# Designing a minibinder against a Georgenia STAS domain protein

The target was a STAS domain-containing protein from Georgenia, possibly a single domain of it. The site combined its N-terminal strand, a neighboring helix and nearby loops.

Target sequence: MLNFNVRMDDPIGTTRVQVAGMLDVHNATEFSHMVHQVSEAAGTRACYDFTELDVVDSAGWAAVRTFVRDAQEYGGDVRPPANA

Starting binder, 94 residues: MKILELEINIVLPKKKDEKLPIELVIEAEVDGDSEAIAKEIKKLIEDALKEEGIEVEVEVSPLEDKNNFEVKVKAKFKKGVVAVIIQRLSYSDN

Structure prediction before any mutation:
């Protein structure tokens, strides 16, 4: 199960996105859809914190790596899972 | 309406099941009449999702602090639901 926590401080503040829980082949596609939706809405002012993600298989890692690569292209900041 | 801080918690189901709803819990800290602002946020979310044809259930609950409230949104899983909500709340300026 995945939990997304999105915090927005006042109209011009930075959006912070934290994702926690277990990431595997069963939810990797939904994880990717959700983080891309959030990134489209939050724009370049978002920071992503994946340190509480428990990535258990290659599908989960592929989803994380893909999003990190995409975020780097538009200047987003991503903190990777702790068990990397 | 002055929103000082928003926190949105989104819980994704463990298994892919299109019939299970997405549940969002929004906690807001506001400056002003929190009851009136909560009603505005509820209407904003309902209107935004209605435009997308998404069935939604929105419930507003006060929190311990008079300036804080919780909005629970329960909607069918559909592409774009979360993005629509975040976009509308980010650009809400009265």
């Amino acid at each position: 199960m995945l939990n997304f926590n999105v915090r927005m401080d006042d109209p011009i503040g930075t959006t912070r996105v934290q994702v926690a829980g277990m990431l595997d082949v069963h939810n990797a596609t939904e994880f990717s859809h959700m983080v891309h939706q959030v990134s489209e809405a939050a724009g370049t002012r978002a920071c992503y914190d994946f340190t509480e993600l428990d990535v258990v298989d290659s599908a989960g890692w592929a989803a994380v790596r893909t999003f990190v690569r995409d975020a780097q292209e538009y200047g987003g900041d991503v903190r990777p899972p702790a068990n990397a | 309406m002055k929103i000082l801080e928003l926190e949105i918690n989104i819980v994704l189901p463990k298994k892919k099941d299109e019939k299970l709803p997405i549940e969002l819990v929004i906690e807001a800290e506001v400056d002003g009449d929190s009851e009136a602002i909560a009603k505005e946020i509820k209407k904003l979310i309902e209107d935004a999702l209605k435009e997308e044809g998404i069935e939604v259930e929105v419930e507003v609950s006060p929190l311990e602090d008079k300036n804080n409230f919780e909005v629970k949104v329960k909607a069918k899983f559909k592409k774009g639901v979360v993005a629509v909500i975040i976009q509308r709340l980010s650009y809400s300026d009265n």

The binder's first strand paired with the target's through backbone hydrogen bonds, while its second helix rested against target M34, Q37, V38 and A41. All structures and shifts in binding here were computed, and none was checked by experiment. Each design added substitutions to the incumbent, the best binder up to that point.

## The paired strands and adjoining loop

L4F was predicted to weaken binding sharply. Binder L4 had formed a backbone hydrogen bond with target D10, but the variant could not be placed reliably. Phenylalanine can make the same bond, so the contacts left this unexplained.

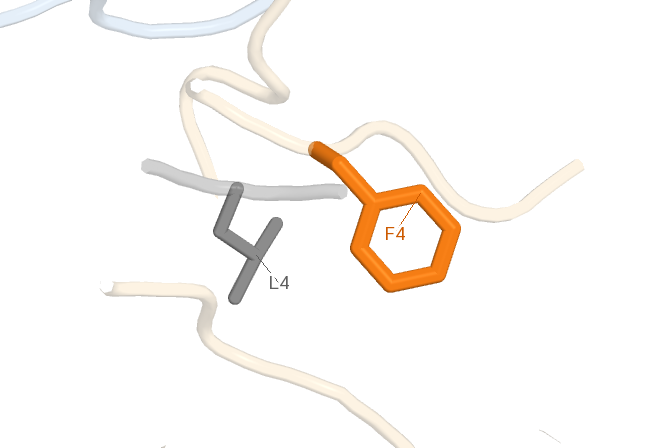
L4F overlaid on the earlier pose, with the old side chain gray and the new one orange; target residues, blue when drawn, are out of range here. Dashes in these pictures mark polar contacts in a single prediction; the text counts only contacts that most of the models share.

With K16L and F77Y, the modelled interaction became much weaker. Binder K16, in a loop, had grazed target E30, and F77, on the fourth strand, had leaned against it. No dependable pose remained; losing a positive charge near E30 or adding a hydroxyl might have been responsible.

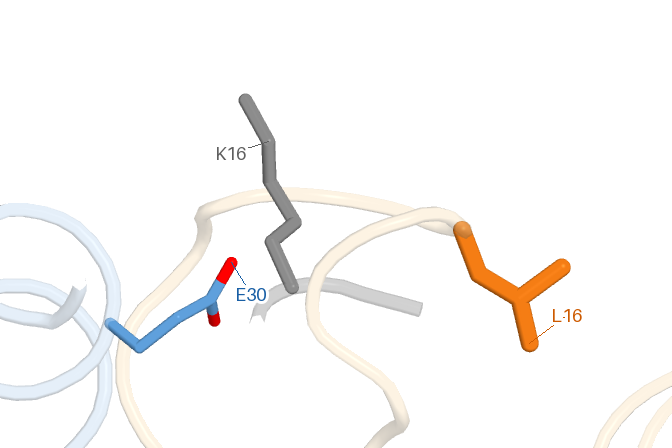
K16L overlaid on the earlier pose, with target E30.

E7D with I8Y also brought a large predicted loss. Binder E7 had hydrogen-bonded to target N5 and lain against R7, while I8 had paired with the backbone of target V6. The complex became uncertain, perhaps because aspartate was too short or tyrosine too bulky.

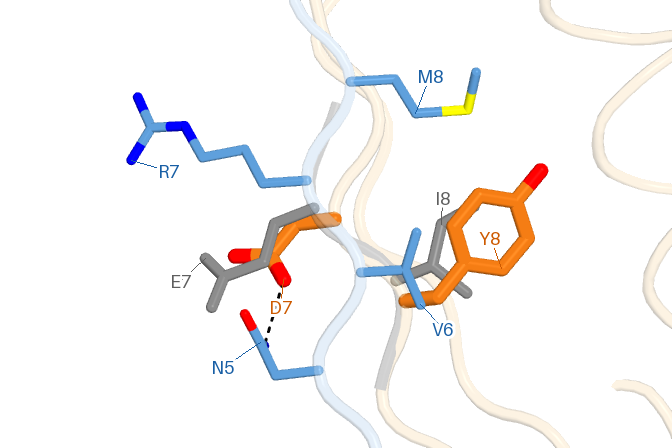
I8Y and E7D with target N5, V6, R7 and M8.

I8H alone was predicted to weaken binding greatly. The backbone bond to target V6 gave way to an unresolved pose. A polar ring probably suited the hydrophobic surroundings of target F4 and V6 poorly.

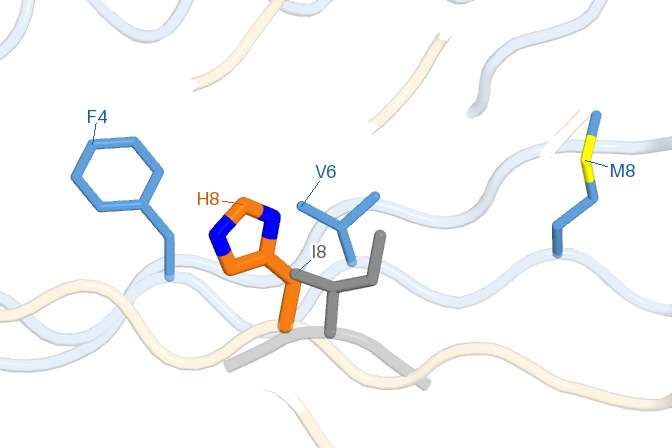
I8H with target F4, V6 and M8.

L6F with I8M made the modelled interaction stronger, and this design became the incumbent. Both positions kept their backbone bonds, and binder F6 lay against target M8 as leucine had. Binder E5 gained contact with target D9, while binder I86 lost target M8. A broader ring and a flexible methionine may have fitted the strand better, though their contributions were not separated.

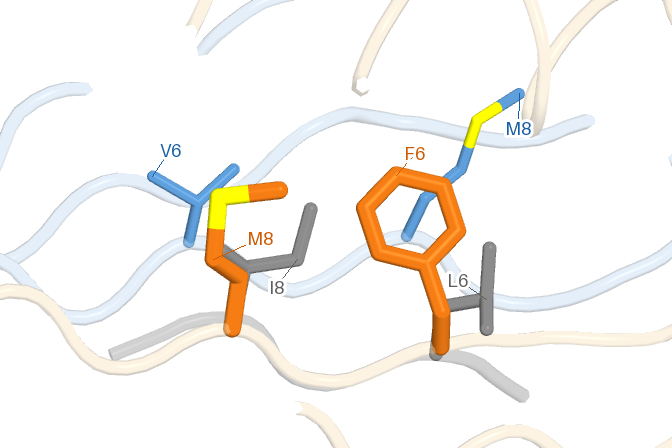
L6F and I8M with target V6 and M8.

## The second helix and the strand beside it

I85W was predicted to strengthen binding and was carried forward. Neither residue at this second-helix position touched the target consistently. However, binder F6 now reached target V6 and R7, and binder K79 formed a salt bridge with target E30, although binder V82 lost target M34. Tryptophan probably acted indirectly, by adjusting the binder's own packing.

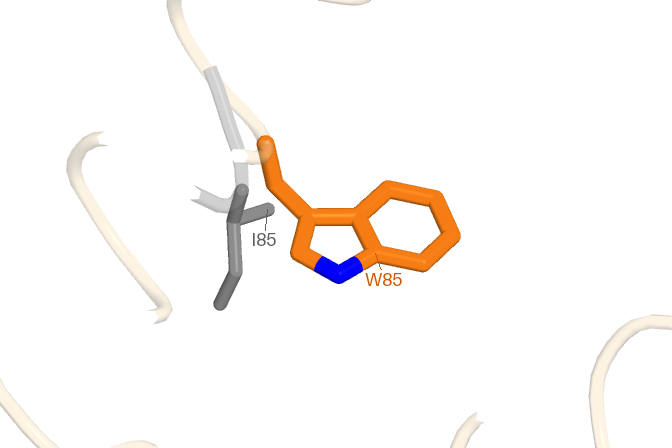
I85W, with no target residue near enough to draw.

Predicted binding fell steeply with L12M and G80V. Binder L12 had paired with the backbone of target L2 and nestled against L2, F4 and E30; helical G80 had skimmed target Q37. The variant had no reliable placement. Methionine might have fitted less snugly, or valine might have crowded the helices.

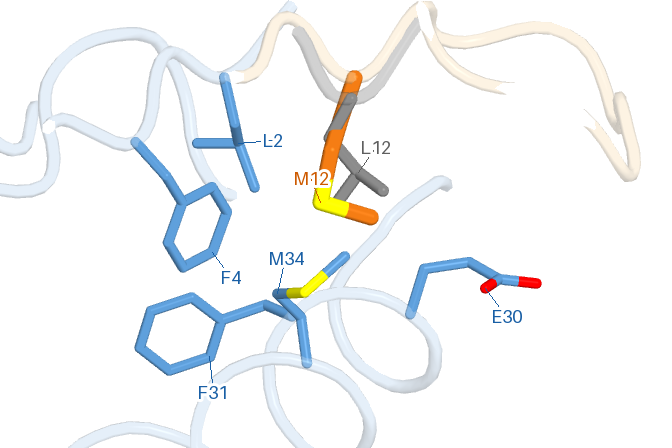
L12M with target L2, F4, E30, F31 and M34.

I10Y made the modelled interaction far weaker. Binder I10 had met target F4 through both backbone and side chain, whereas tyrosine yielded no trustworthy complex. The space between target strand and helix seemed to suit a compact aliphatic group.

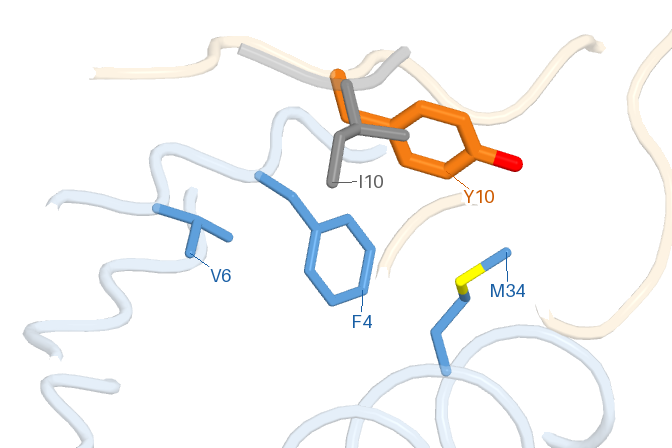
I10Y with target F4, V6 and M34.

Together, K2E, A83P and L89K were predicted to weaken binding severely. The original residues had only brushed the target: K2 at P11, A83 at Q37 and A41, and L89 at M8. The pose became uncertain. Proline disrupts helical hydrogen bonding, making it a plausible but unproven cause.

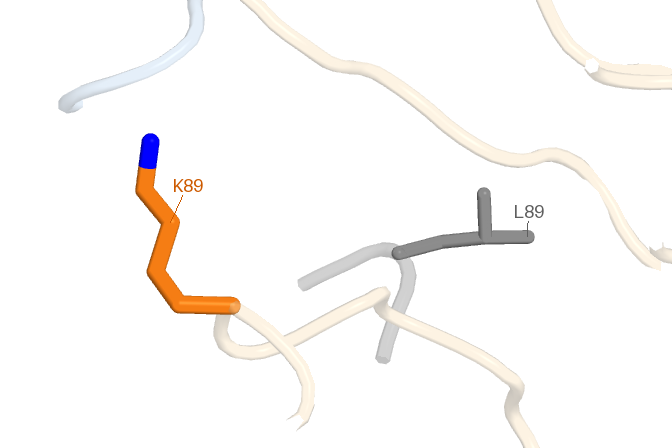
L89K overlaid on the earlier pose, with no target residue near enough to draw.

S90D caused a large drop in predicted binding. Binder S90, on the second helix, had hydrogen-bonded to target T15, and aspartate left no convincing arrangement. That spot may have needed a small, neutral hydroxyl, which can donate a hydrogen bond as a carboxylate cannot.

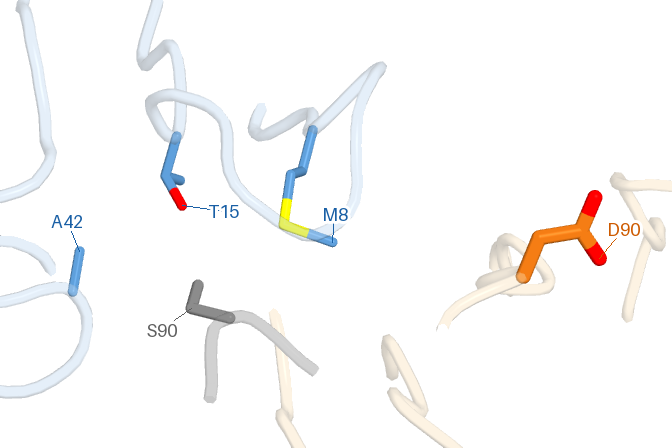
S90D overlaid on the earlier pose, with target M8, T15 and A42.

## The strand's middle and the helix's end

The reversal F6L was predicted to weaken binding substantially. Leucine kept the backbone bond and side-chain contact with target M8 but lost V6 and R7. Elsewhere, binder I86 lost target V6, and contact with target M34 shifted from binder K79 to I10 and L12. Even a salt bridge from binder E5 to target R7 did not compensate, suggesting that the ring's wider coverage mattered.

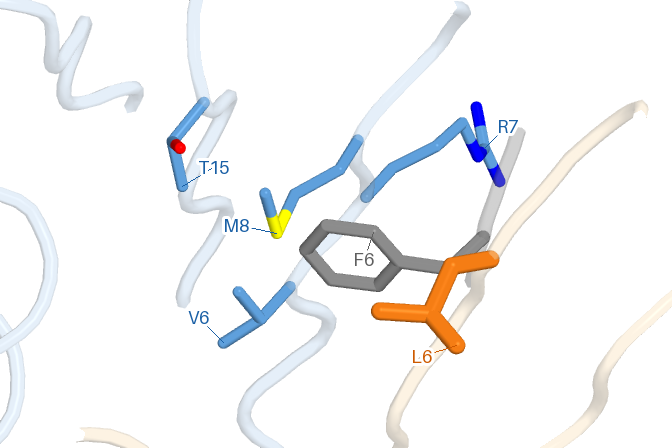
F6L with target V6, R7, M8 and T15.

Combining F6L with L44S again left the modelled interaction much weaker, this time without a credible pose. Binder L44, in the first helix, had made no lasting target contact. Losing the ring had already been costly alone, so serine's effect remained unclear.

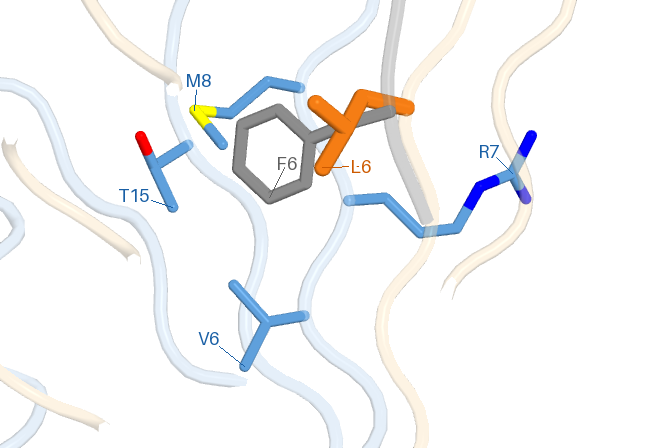
F6L with target V6, R7, M8 and T15.

Y91W was predicted to weaken binding markedly. Near the second helix's end, Y91 had hydrogen-bonded to the backbone of target A42 and rested against A42 and R45. Tryptophan merely grazed R45, while binder S90 lost its bond to target T15 and binder F6 lost target R7. Tyrosine's shape and hydroxyl apparently helped anchor this end.

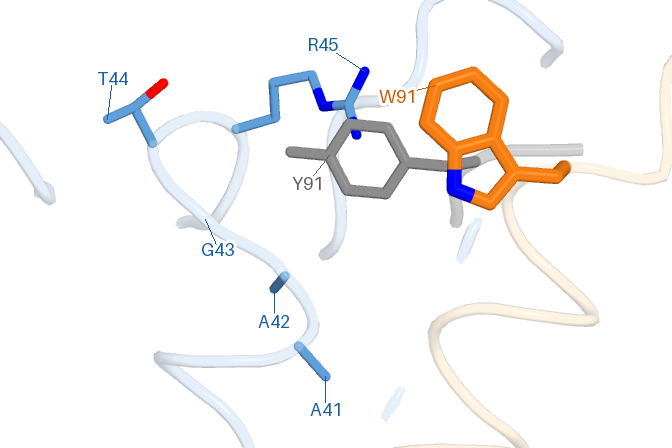
Y91W with target A41, A42, G43, T44 and R45.

For F6W with A83W, predicted binding was far weaker. Binder F6 had spanned target V6, R7 and M8, and A83 had sat lightly by target Q37 and A41. No secure pose emerged, and either tryptophan could have overfilled its space.

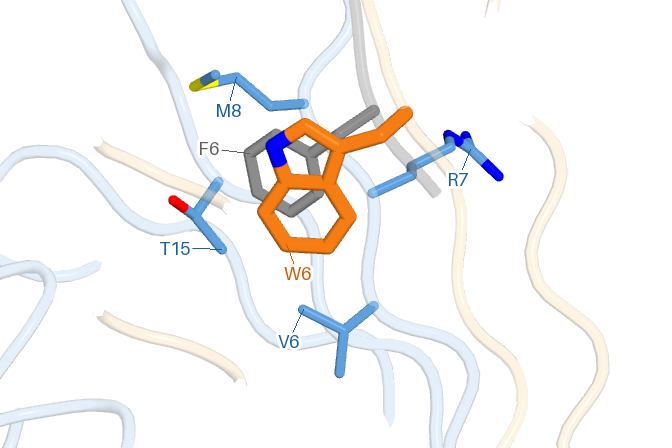
F6W with target V6, R7, M8 and T15.

The modelled interaction weakened greatly with L4W and E7D, and the binder's position became uncertain. Binder L4 had skirted target M8 through P11, while E7 had engaged target N5 and R7. Both substitutions echoed earlier losses, an aromatic at position 4 and a shortened acid at 7, but neither was isolated here.

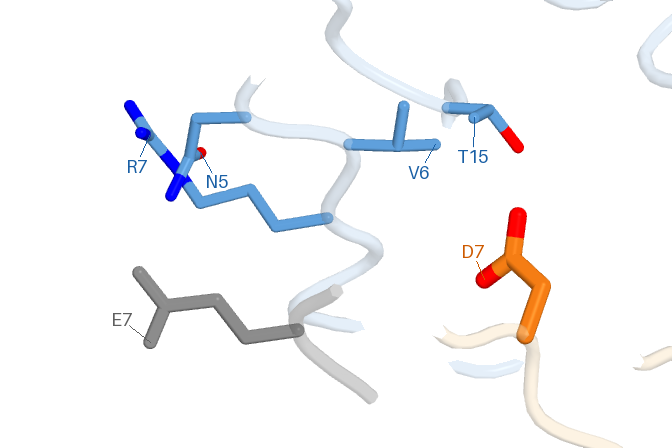
E7D overlaid on the earlier pose, with target N5, V6, R7 and T15.

F6D, E7A and Y91E together produced a steep predicted loss. They removed the ring covering target V6 through M8, the side chain bonding to target N5, and the tyrosine holding target A42. No reliable complex remained, and the damage could not be apportioned.

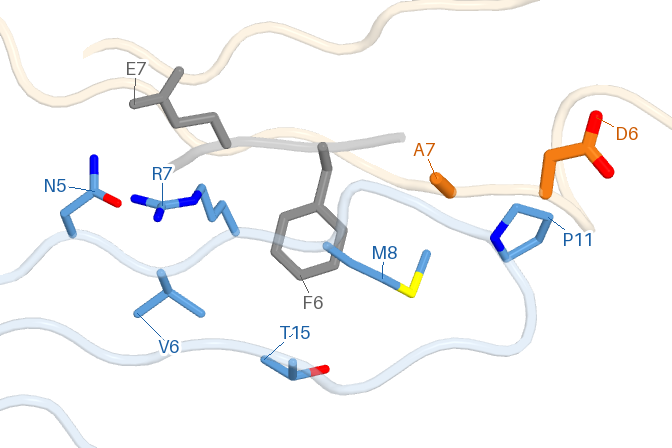
F6D and E7A overlaid on the earlier pose, with target N5, V6, R7, M8, P11 and T15.

## The strand beside the target's acidic loop

E5K, L44S and F69I were predicted to strengthen binding, giving a new incumbent. Binder E5 had placed a negative charge beside target D9; lysine kept the contact and presumably relieved the repulsion. Binder positions 44 and 69, in the first helix and fourth strand, had no persistent target contact before or after. Binder V82 regained target M34, while binder S90 made a backbone hydrogen bond and D93 a salt bridge with target R45. No single substitution could be credited.

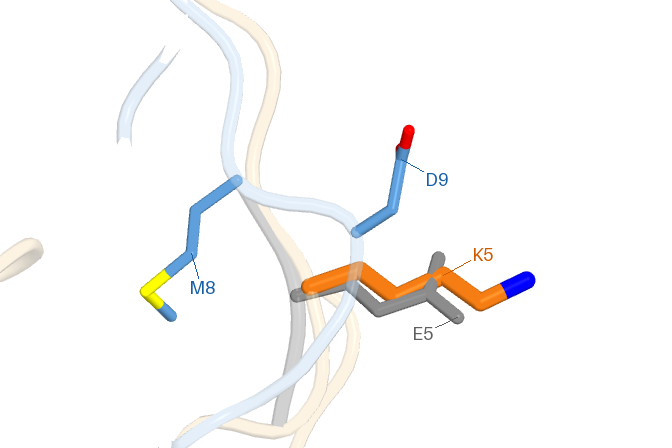
E5K with target M8 and D9.

With I3F, K5F and K79Y, the modelled interaction became far weaker and the pose unreliable. Binder I3 had brushed target M8 and P11, K5 had touched target D9, and K79 had bridged to target E30 while contacting M34. Removing both lysines near acidic residues was a plausible cause, as was the added bulk.

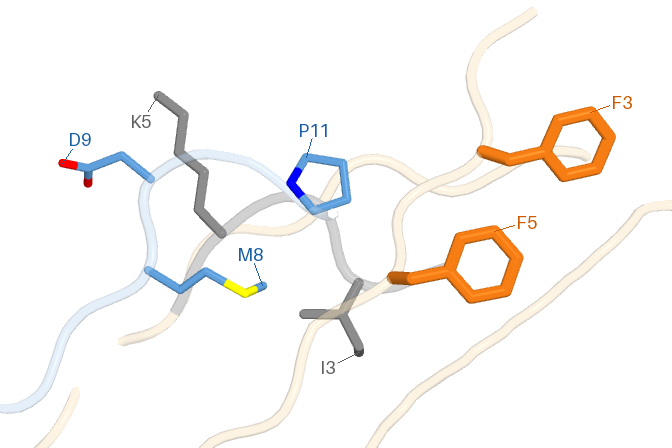
K5F and I3F overlaid on the earlier pose, with target M8, D9 and P11.

## What the target wanted from a binder

The best design carried E5K, L6F, I8M, L44S, F69I and I85W. It was predicted to bind far more strongly than the starting binder, with a confidently modelled interface.

Its sequence: MKILKFEMNIVLPKKKDEKLPIELVIEAEVDGDSEAIAKEIKKSIEDALKEEGIEVEVEVSPLEDKNNIEVKVKAKFKKGVVAVWIQRLSYSDN

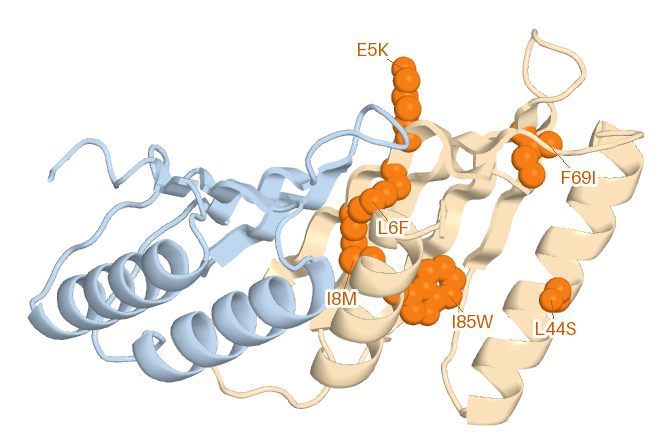
The final complex, with the target pale blue, the binder pale orange and the side chains changed from the start as orange spheres.

The predictions favored a paired strand with backbone bonds from binder positions 6, 8, 10 and 12. Phenylalanine suited position 6, covering target V6 through M8, while non-aromatic hydrophobic residues suited the other three, with I10 and L12 against target F4. Binder E7 and N9 supplied hydrogen bonds to target N5.

Along the second helix, the predictions favored a small hydroxyl at 90 for target T15, tyrosine at 91 for target A42, and tryptophan at 85 as indirect support. Binder V82 and I86 provided hydrophobic contact with the target helix. Complementary charges ringed the interface, though none was tested alone: binder K5, K14, K79 and D93 lay by target D9, D24, E30 and R45, respectively.

The clearest things to avoid were L4F, I8H, I10Y, S90D, Y91W and a return to leucine at position 6, each predicted to be very costly by itself. Shortening binder E7 and adding proline or bulk at binder positions 80 and 83 were also suspect, but appeared only in combinations.